Nanobody variants against a mycobacterial ABM domain

The nanobody covers a mostly helical surface, bordered by a loop and a strand, on an ABM domain-containing protein from Mycobacteriaceae. Every structure and outcome here reflects how a prediction model sees the interface, and none was measured in a lab.

Target sequence: MPVVVVATFAVKPESVEAVRDICAKSAAQVHQEPGCQLYAVHETDGAFVFIEQWADADALRAHSTAPAVAELFGNLTEHLDGAPDIKMLQPLPAGDPAKGQLRAQ

Starting nanobody: EVQLVESGGGLVQPGGSLRLSCAASGFTGILYDMGWFRQAPGQEREFVALINYNYGATDYEDSAKGRFTISRDNAKNTVYLQMNSLKPEDTGVYFCAAKVVRKKSTGLDEYWGQGTQVTVSS

Computed backbone of the complex, before any changes:
């Protein structure tokens, strides 16, 4: 069963450009991890939002302890305006597969 | 200065329950994981349970599976260990441990609490 993750990192106003680069490099790294089906960075109003899909809970577990996560967090620490907000979501597929889920199976 | 403050230990009869708490403060990085270890007299410190602080994934030593539950309250920087069906062999000092992400590194800094005594006896 796929797992969807929405991770939000609020950043200091002066850090937006630096964090943009950090997130882009992190995404390229994470795309190489087994079971990564989606890892897409978005930006809004002083925050960066990662929308992710993992093949199953085991793939997400491996990601949560992977070097890429520790590196991302280490690089973000001085730029964050608060703690990370990370939500794990269960997909609820509905209607057209191309529109009713993030990544079709 | 990083501090881990354990509470909730005590004396219980076999089959009883205890809930341990560990509150973390004074860190300047992102909490990576938190967990519990125990040490019985004359023994080495043993792993009990771990929670990935941001993603919530858990891990348990074999004898704790099905009896113990680790959980977190990220708003309070606190983890809990609910211990059910306690046995005399669970007796020991329970230490909270935390790993905090080191700035600009994949490295983690490790911190330990002072421990809380759990005694399970008739």

Numbering is sequential along each chain, with no antibody scheme applied. At the start, the binder's CDR1 reaches target Phe73, Leu80 and Pro84, CDR2 lies along Leu60 to Ser64 and Ile86, and CDR3 follows the helix from Glu71 to Glu78. Each round builds on the working design, the best so far, and is compared with it.

Round 1 combines Ile30→Thr and Tyr55→Lys, and ranks far worse. Binder Ile30 normally rests on target Phe73, Leu80 and Pro84, and Tyr55 on target Leu60, His63, Ser64 and Ile86. The variant cannot be placed reliably. Both replacements add polarity at largely nonpolar spots, so either could be responsible.

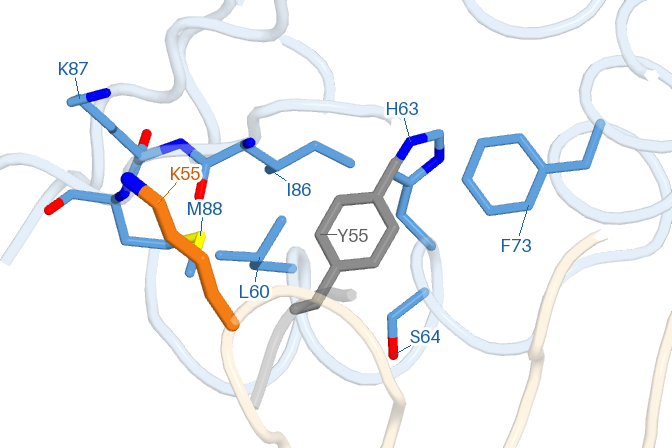
Tyr55→Lys laid onto the earlier pose near target Leu60, His63 and Ile86, with the old side chain gray, the new one orange and target residues blue. Throughout, dashed lines are the polar contacts of just the one model drawn; some don't hold up in repeat predictions, and the text doesn't count them.

Round 2, Tyr55→Ile with Thr106→Gln, comes out far behind in the prediction. It removes the aromatic ring and lengthens the side chain lying against target Glu71, and the binding mode becomes uncertain. Isoleucine may lack tyrosine's reach, though the two effects cannot be separated.

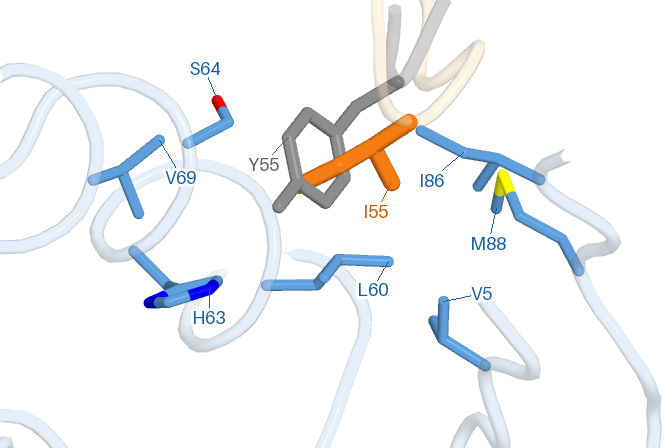
Tyr55→Ile beside target Leu60, His63, Ser64 and Ile86.

With Asn52→Leu in round 3, the modelled interaction gets much weaker. The binder's asparagine hydrogen-bonds to the backbone of target Ser64. A leucine side chain cannot, which plausibly explains why no convincing complex emerges.

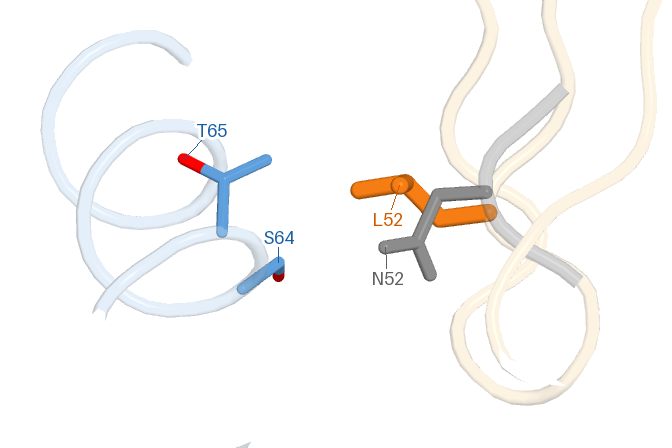
Asn52→Leu next to target Ser64 and Thr65.

Round 4 tries Tyr55→Trp, which ranks worse. The larger ring keeps target Leu60, Ser64 and Ile86, gains Val69, Phe73 and Met88, and loses His63. It reaches more nonpolar residues, but its shape probably fits less comfortably.

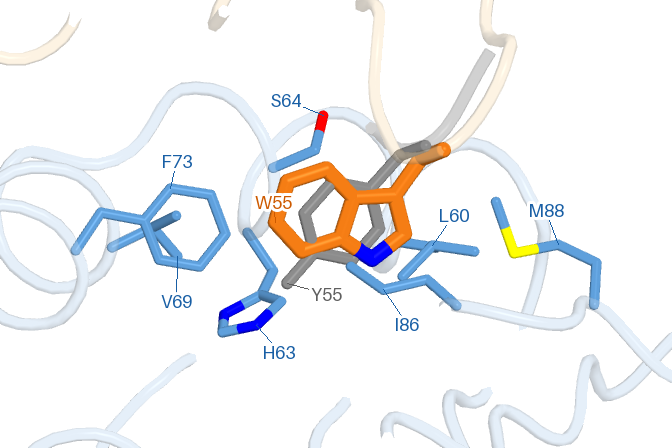
Tyr55→Trp among target His63, Val69, Phe73 and Met88.

Gly29→Leu, in round 5, falls far behind in the prediction. This CDR1 glycine only grazes target Thr77, yet with leucine the model finds no dependable arrangement. So light a contact explains little; the loop may need glycine's small size or backbone freedom.

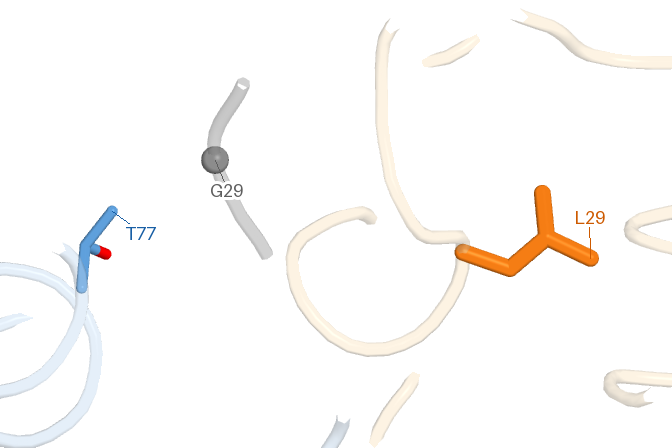
Gly29→Leu overlaid on the earlier pose near target Thr77.

Round 6 pairs Ile30→His with Asn52→His and ranks far worse. Polar rings replace both the aliphatic side chain on the target's Phe73 patch and the amide bonded to target Ser64. Either disruption could account for the uncertain placement that follows.

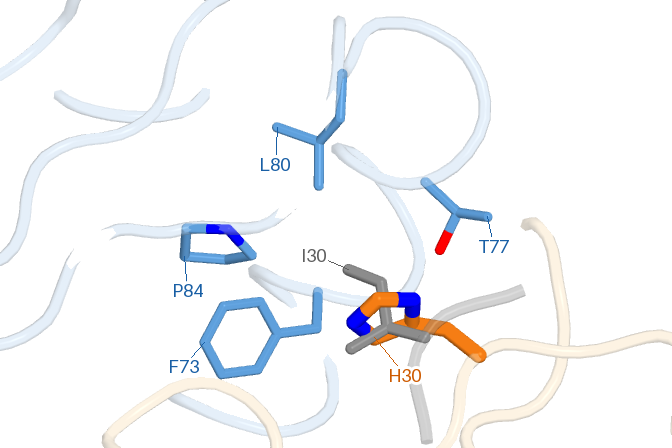
Ile30→His facing target Phe73, Thr77, Leu80 and Pro84.

In round 7, Val101→Ile makes the modelled interaction much weaker. The CDR3 valine sits against target Phe73, and with just one more carbon the nanobody no longer docks convincingly. The chemistry hardly changes, which suggests that space is tight.

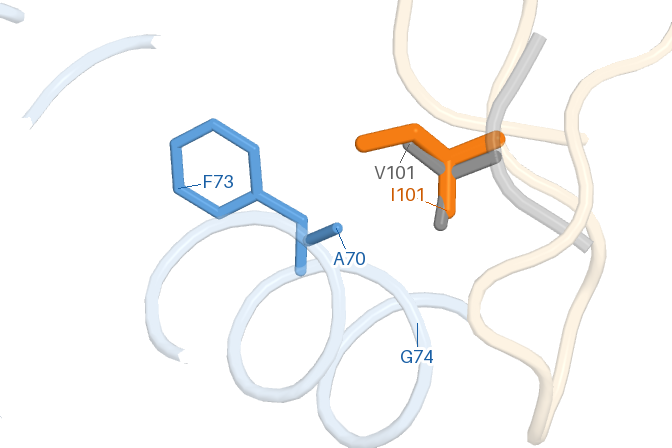
Val101→Ile near target Ala70, Phe73 and Gly74.

Round 8, Lys103→Arg, ranks about the same. The CDR3 lysine only brushes target Gly74, while arginine lies against Glu78 and forms a salt bridge. Binder Lys104 already pairs with that glutamate, so another positive partner may add little. The starting sequence remains the working design.

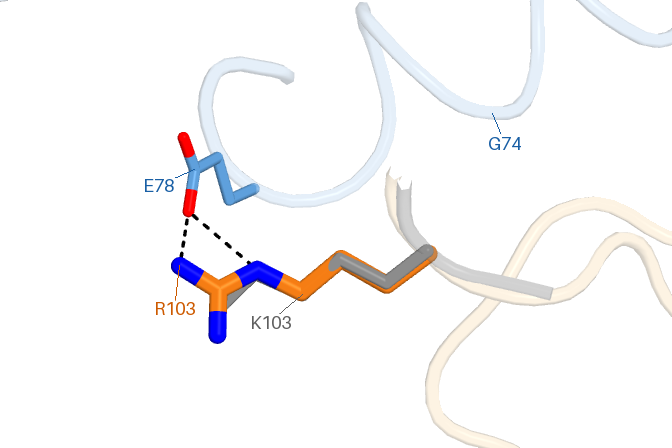
Lys103→Arg with target Gly74 and Glu78.

Round 9 brings Ala57→Pro and Lys104→Arg, and comes out ahead in the prediction. Proline rests on target Arg61 as alanine did. Binder Arg104 retains the backbone hydrogen bond to target Gly74 and the salt bridge to Glu78, though it loses lysine's packing there, and binder Tyr55 now reaches target Val69. Proline may stiffen CDR2, or arginine may pair better with the carboxylate, but neither is tested alone. Both enter the working design.

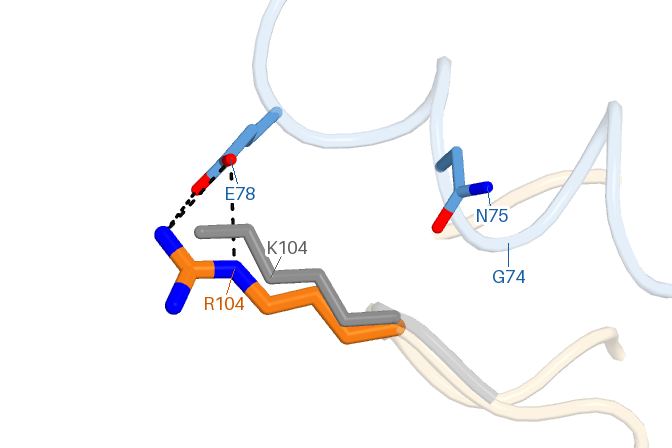
Lys104→Arg beside target Gly74, Asn75 and Glu78.

With Tyr53→Trp in round 10, the modelled interaction gets stronger. Neither residue touches the target consistently, so contacts do not explain the gain. An effect on the shape of CDR2 is possible. Trp53 is carried forward.

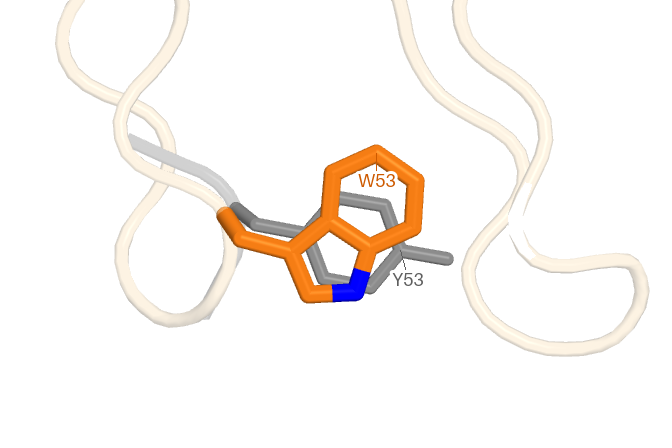
Tyr53→Trp, with no target residue close enough to draw.

Round 11, Gly29→Thr plus Asn54→Phe, ranks far worse. Binder Asn54 lies against target Phe73 and Ile86, apparently inviting neighbors for phenylalanine, but the variant has no trustworthy pose. The ring may crowd the site, or losing the glycine may be enough, as in round 5.

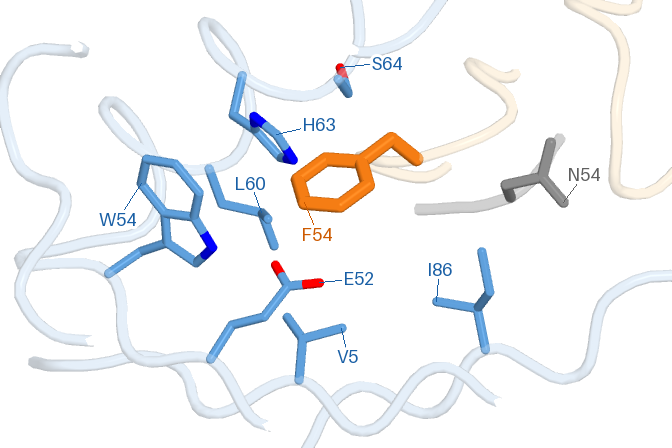
Asn54→Phe laid onto the earlier pose near target Leu60, His63 and Ile86.

Pro57→Glu comes out behind in the prediction for round 12. Glutamate stays against target Arg61 and adds a salt bridge, but binder Tyr55 loses target Val69 and binder Thr106 loses target Ala70. The charge pair apparently does not make up for the way proline seats the loop.

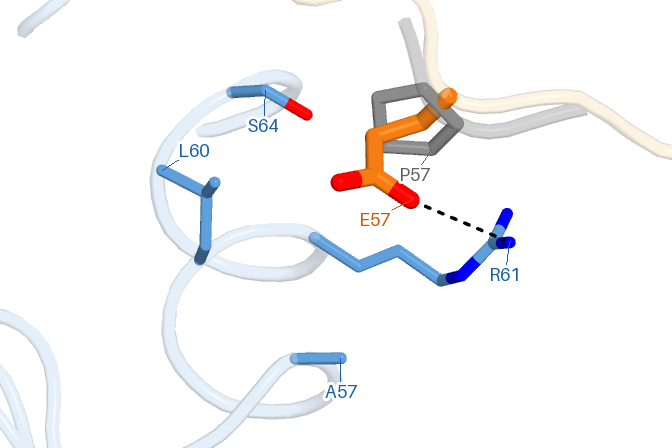
Pro57→Glu near target Leu60, Arg61 and Ser64.

Round 13 makes the replacement Tyr55→Ser, and the modelled interaction weakens sharply. The tyrosine at this stage spans target Leu60, His63, Ser64, Val69, Ile86 and Met88. Serine presumably leaves that space empty, and the model cannot settle on a complex.

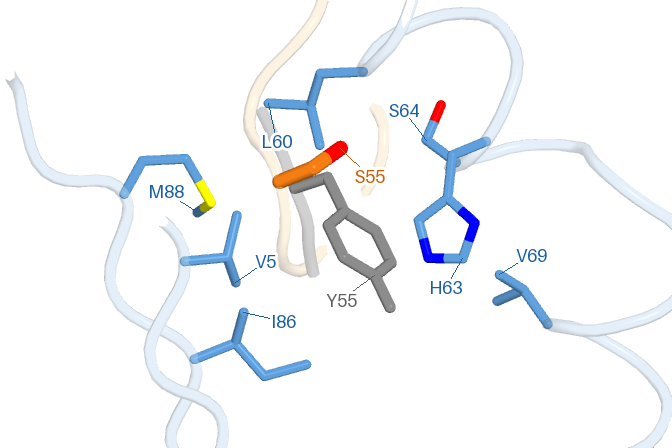
Tyr55→Ser overlaid on the earlier pose among target Leu60, Val69, Ile86 and Met88.

Together, Thr58→Gln and Asp59→Ala rank far worse in round 14. The backbone of binder Thr58 hydrogen-bonds to target Arg61, whereas glutamine scarcely meets it. Binder position 59 has no lasting target contact either way, and binder Tyr32 gains a hydrogen bond to the backbone of target Ser64. The lost Arg61 bond is the visible suspect, but Asp59 could matter within the nanobody.

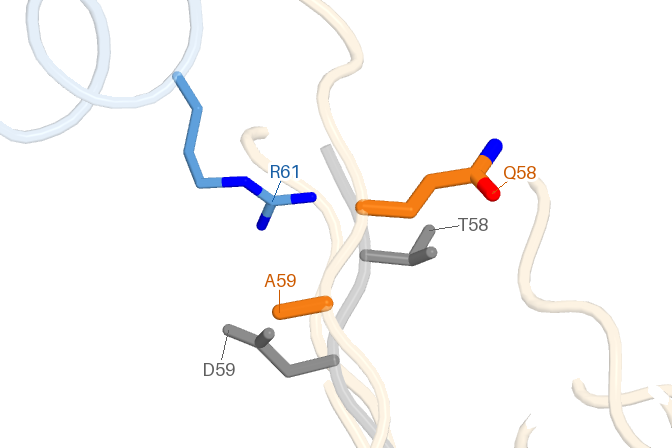
Thr58→Gln and Asp59→Ala beside target Arg61.

Round 15 joins Ile30→Met to Pro57→Glu and lands far behind in the prediction. Methionine keeps isoleucine's partners and adds target Thr77, while glutamate adds target Leu60 and the Arg61 salt bridge. Binder Tyr32 gains a hydrogen bond to the backbone of target Thr65, and binder Tyr55 loses target Val69. Glutamate alone costs less, so the flexible methionine probably adds a penalty in this pairing.

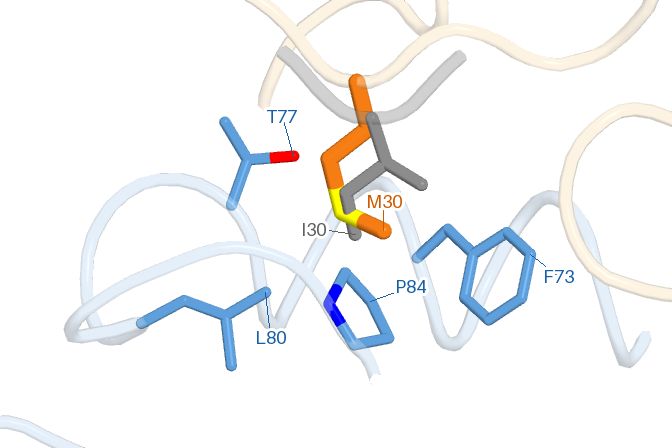
Ile30→Met against target Phe73, Thr77, Leu80 and Pro84.

Round 16 applies Tyr55→Trp to the current working design, where it ranks far worse. Tryptophan keeps all of tyrosine's partners and adds target Phe73, so no lost contact explains the drop. Extra bulk or the missing hydroxyl may be the cause.

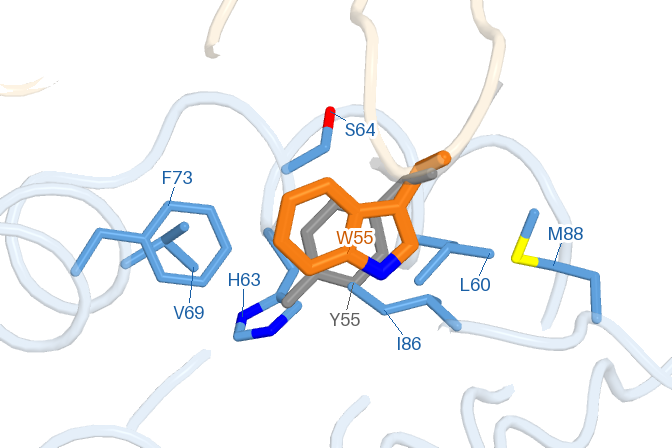
Tyr55→Trp surrounded by target Leu60, His63, Phe73 and Ile86.

Thr106→Lys leaves the ranking essentially level in round 17. The CDR3 threonine touches target Ala70 and Glu71; lysine keeps only Glu71 and forms no salt bridge despite the opposite charges. The Ala70 contact seems to matter little, and the working design keeps threonine.

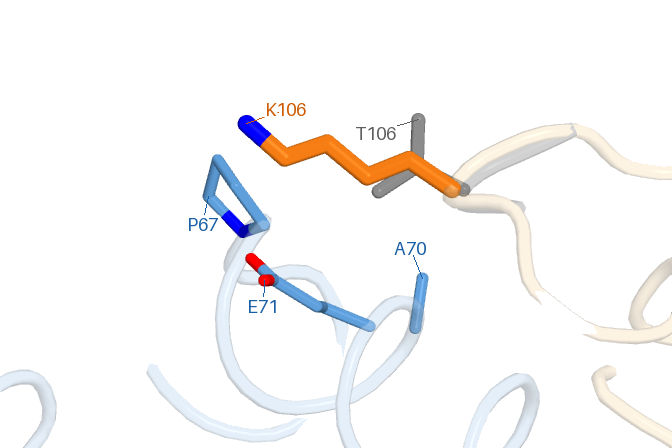
Thr106→Lys near target Pro67, Ala70 and Glu71.

In round 18, Asn52→Thr ranks far worse. The model loses its clear placement of the nanobody. Threonine can form hydrogen bonds, but it is shorter and branched, so it probably cannot reach the backbone of target Ser64 as asparagine does.

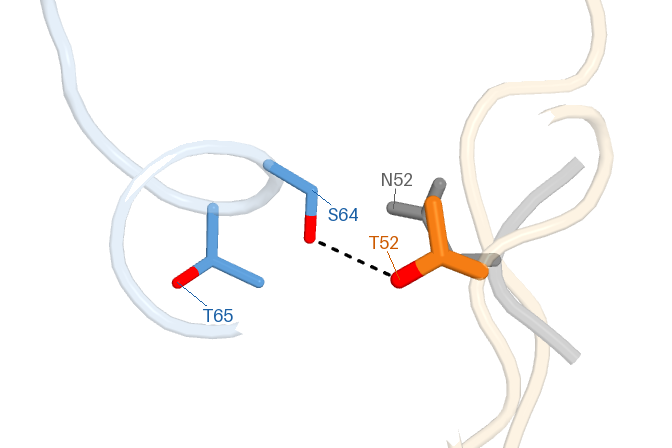
Asn52→Thr beside target Ser64 and Thr65.

Round 19, Tyr32→Ser, comes out ahead in the prediction. The CDR1 tyrosine leans on target Ala70, while serine makes no consistent contact. However, binder Ile30 and Val101 now both meet target Thr77, and the Ile30 backbone hydrogen-bonds to it. Removing the ring may let these loops settle closer to the helix. The replacement is kept.

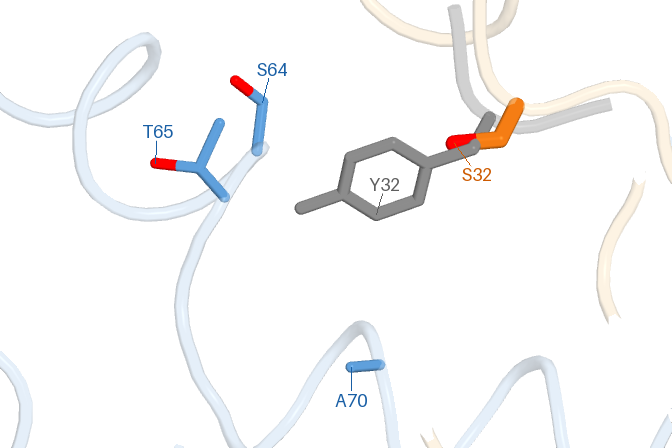
Tyr32→Ser near target Ser64, Thr65 and Ala70.

The best design overall carries Tyr32→Ser, Tyr53→Trp, Ala57→Pro and Lys104→Arg. It ranks far better than the start, and its interface is predicted with confidence.

Its sequence: EVQLVESGGGLVQPGGSLRLSCAASGFTGILSDMGWFRQAPGQEREFVALINWNYGPTDYEDSAKGRFTISRDNAKNTVYLQMNSLKPEDTGVYFCAAKVVRKRSTGLDEYWGQGTQVTVSS

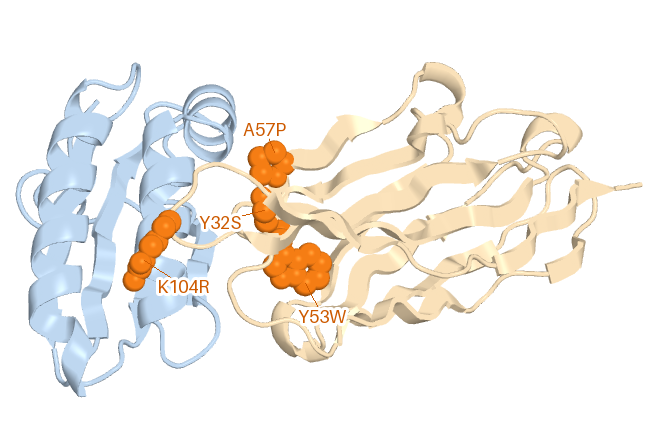
The whole final complex, with the target pale blue, the binder pale orange and side chains that differ from the start as orange spheres.

For this target, the predictions favor closely fitted side chains on the nonpolar surface: binder Ile30 on target Phe73, Leu80 and Pro84, Val101 on target Phe73 and Thr77, and Tyr55 on target His63, Ser64, Phe73 and Ile86, with binder Asn54 alongside. The polar anchors are the binder's Asn52 amide on the backbone of target Ser64, its Thr58 backbone on target Arg61, and a positive residue at 104 engaging target Gly74 and Glu78. Around these, the preferred binder has glycine at 29, a small serine at 32, tryptophan at 53 and proline at 57, while 103 and 106 each tolerate a positively charged replacement.

The predictions argue against enlarging binder Gly29 or Val101, giving up the Asn52 amide, or exchanging Tyr55 for something smaller or bulkier. Extra contacts and salt bridges alone are a poor guide here, since the fit and seating of the loops appear to count for more.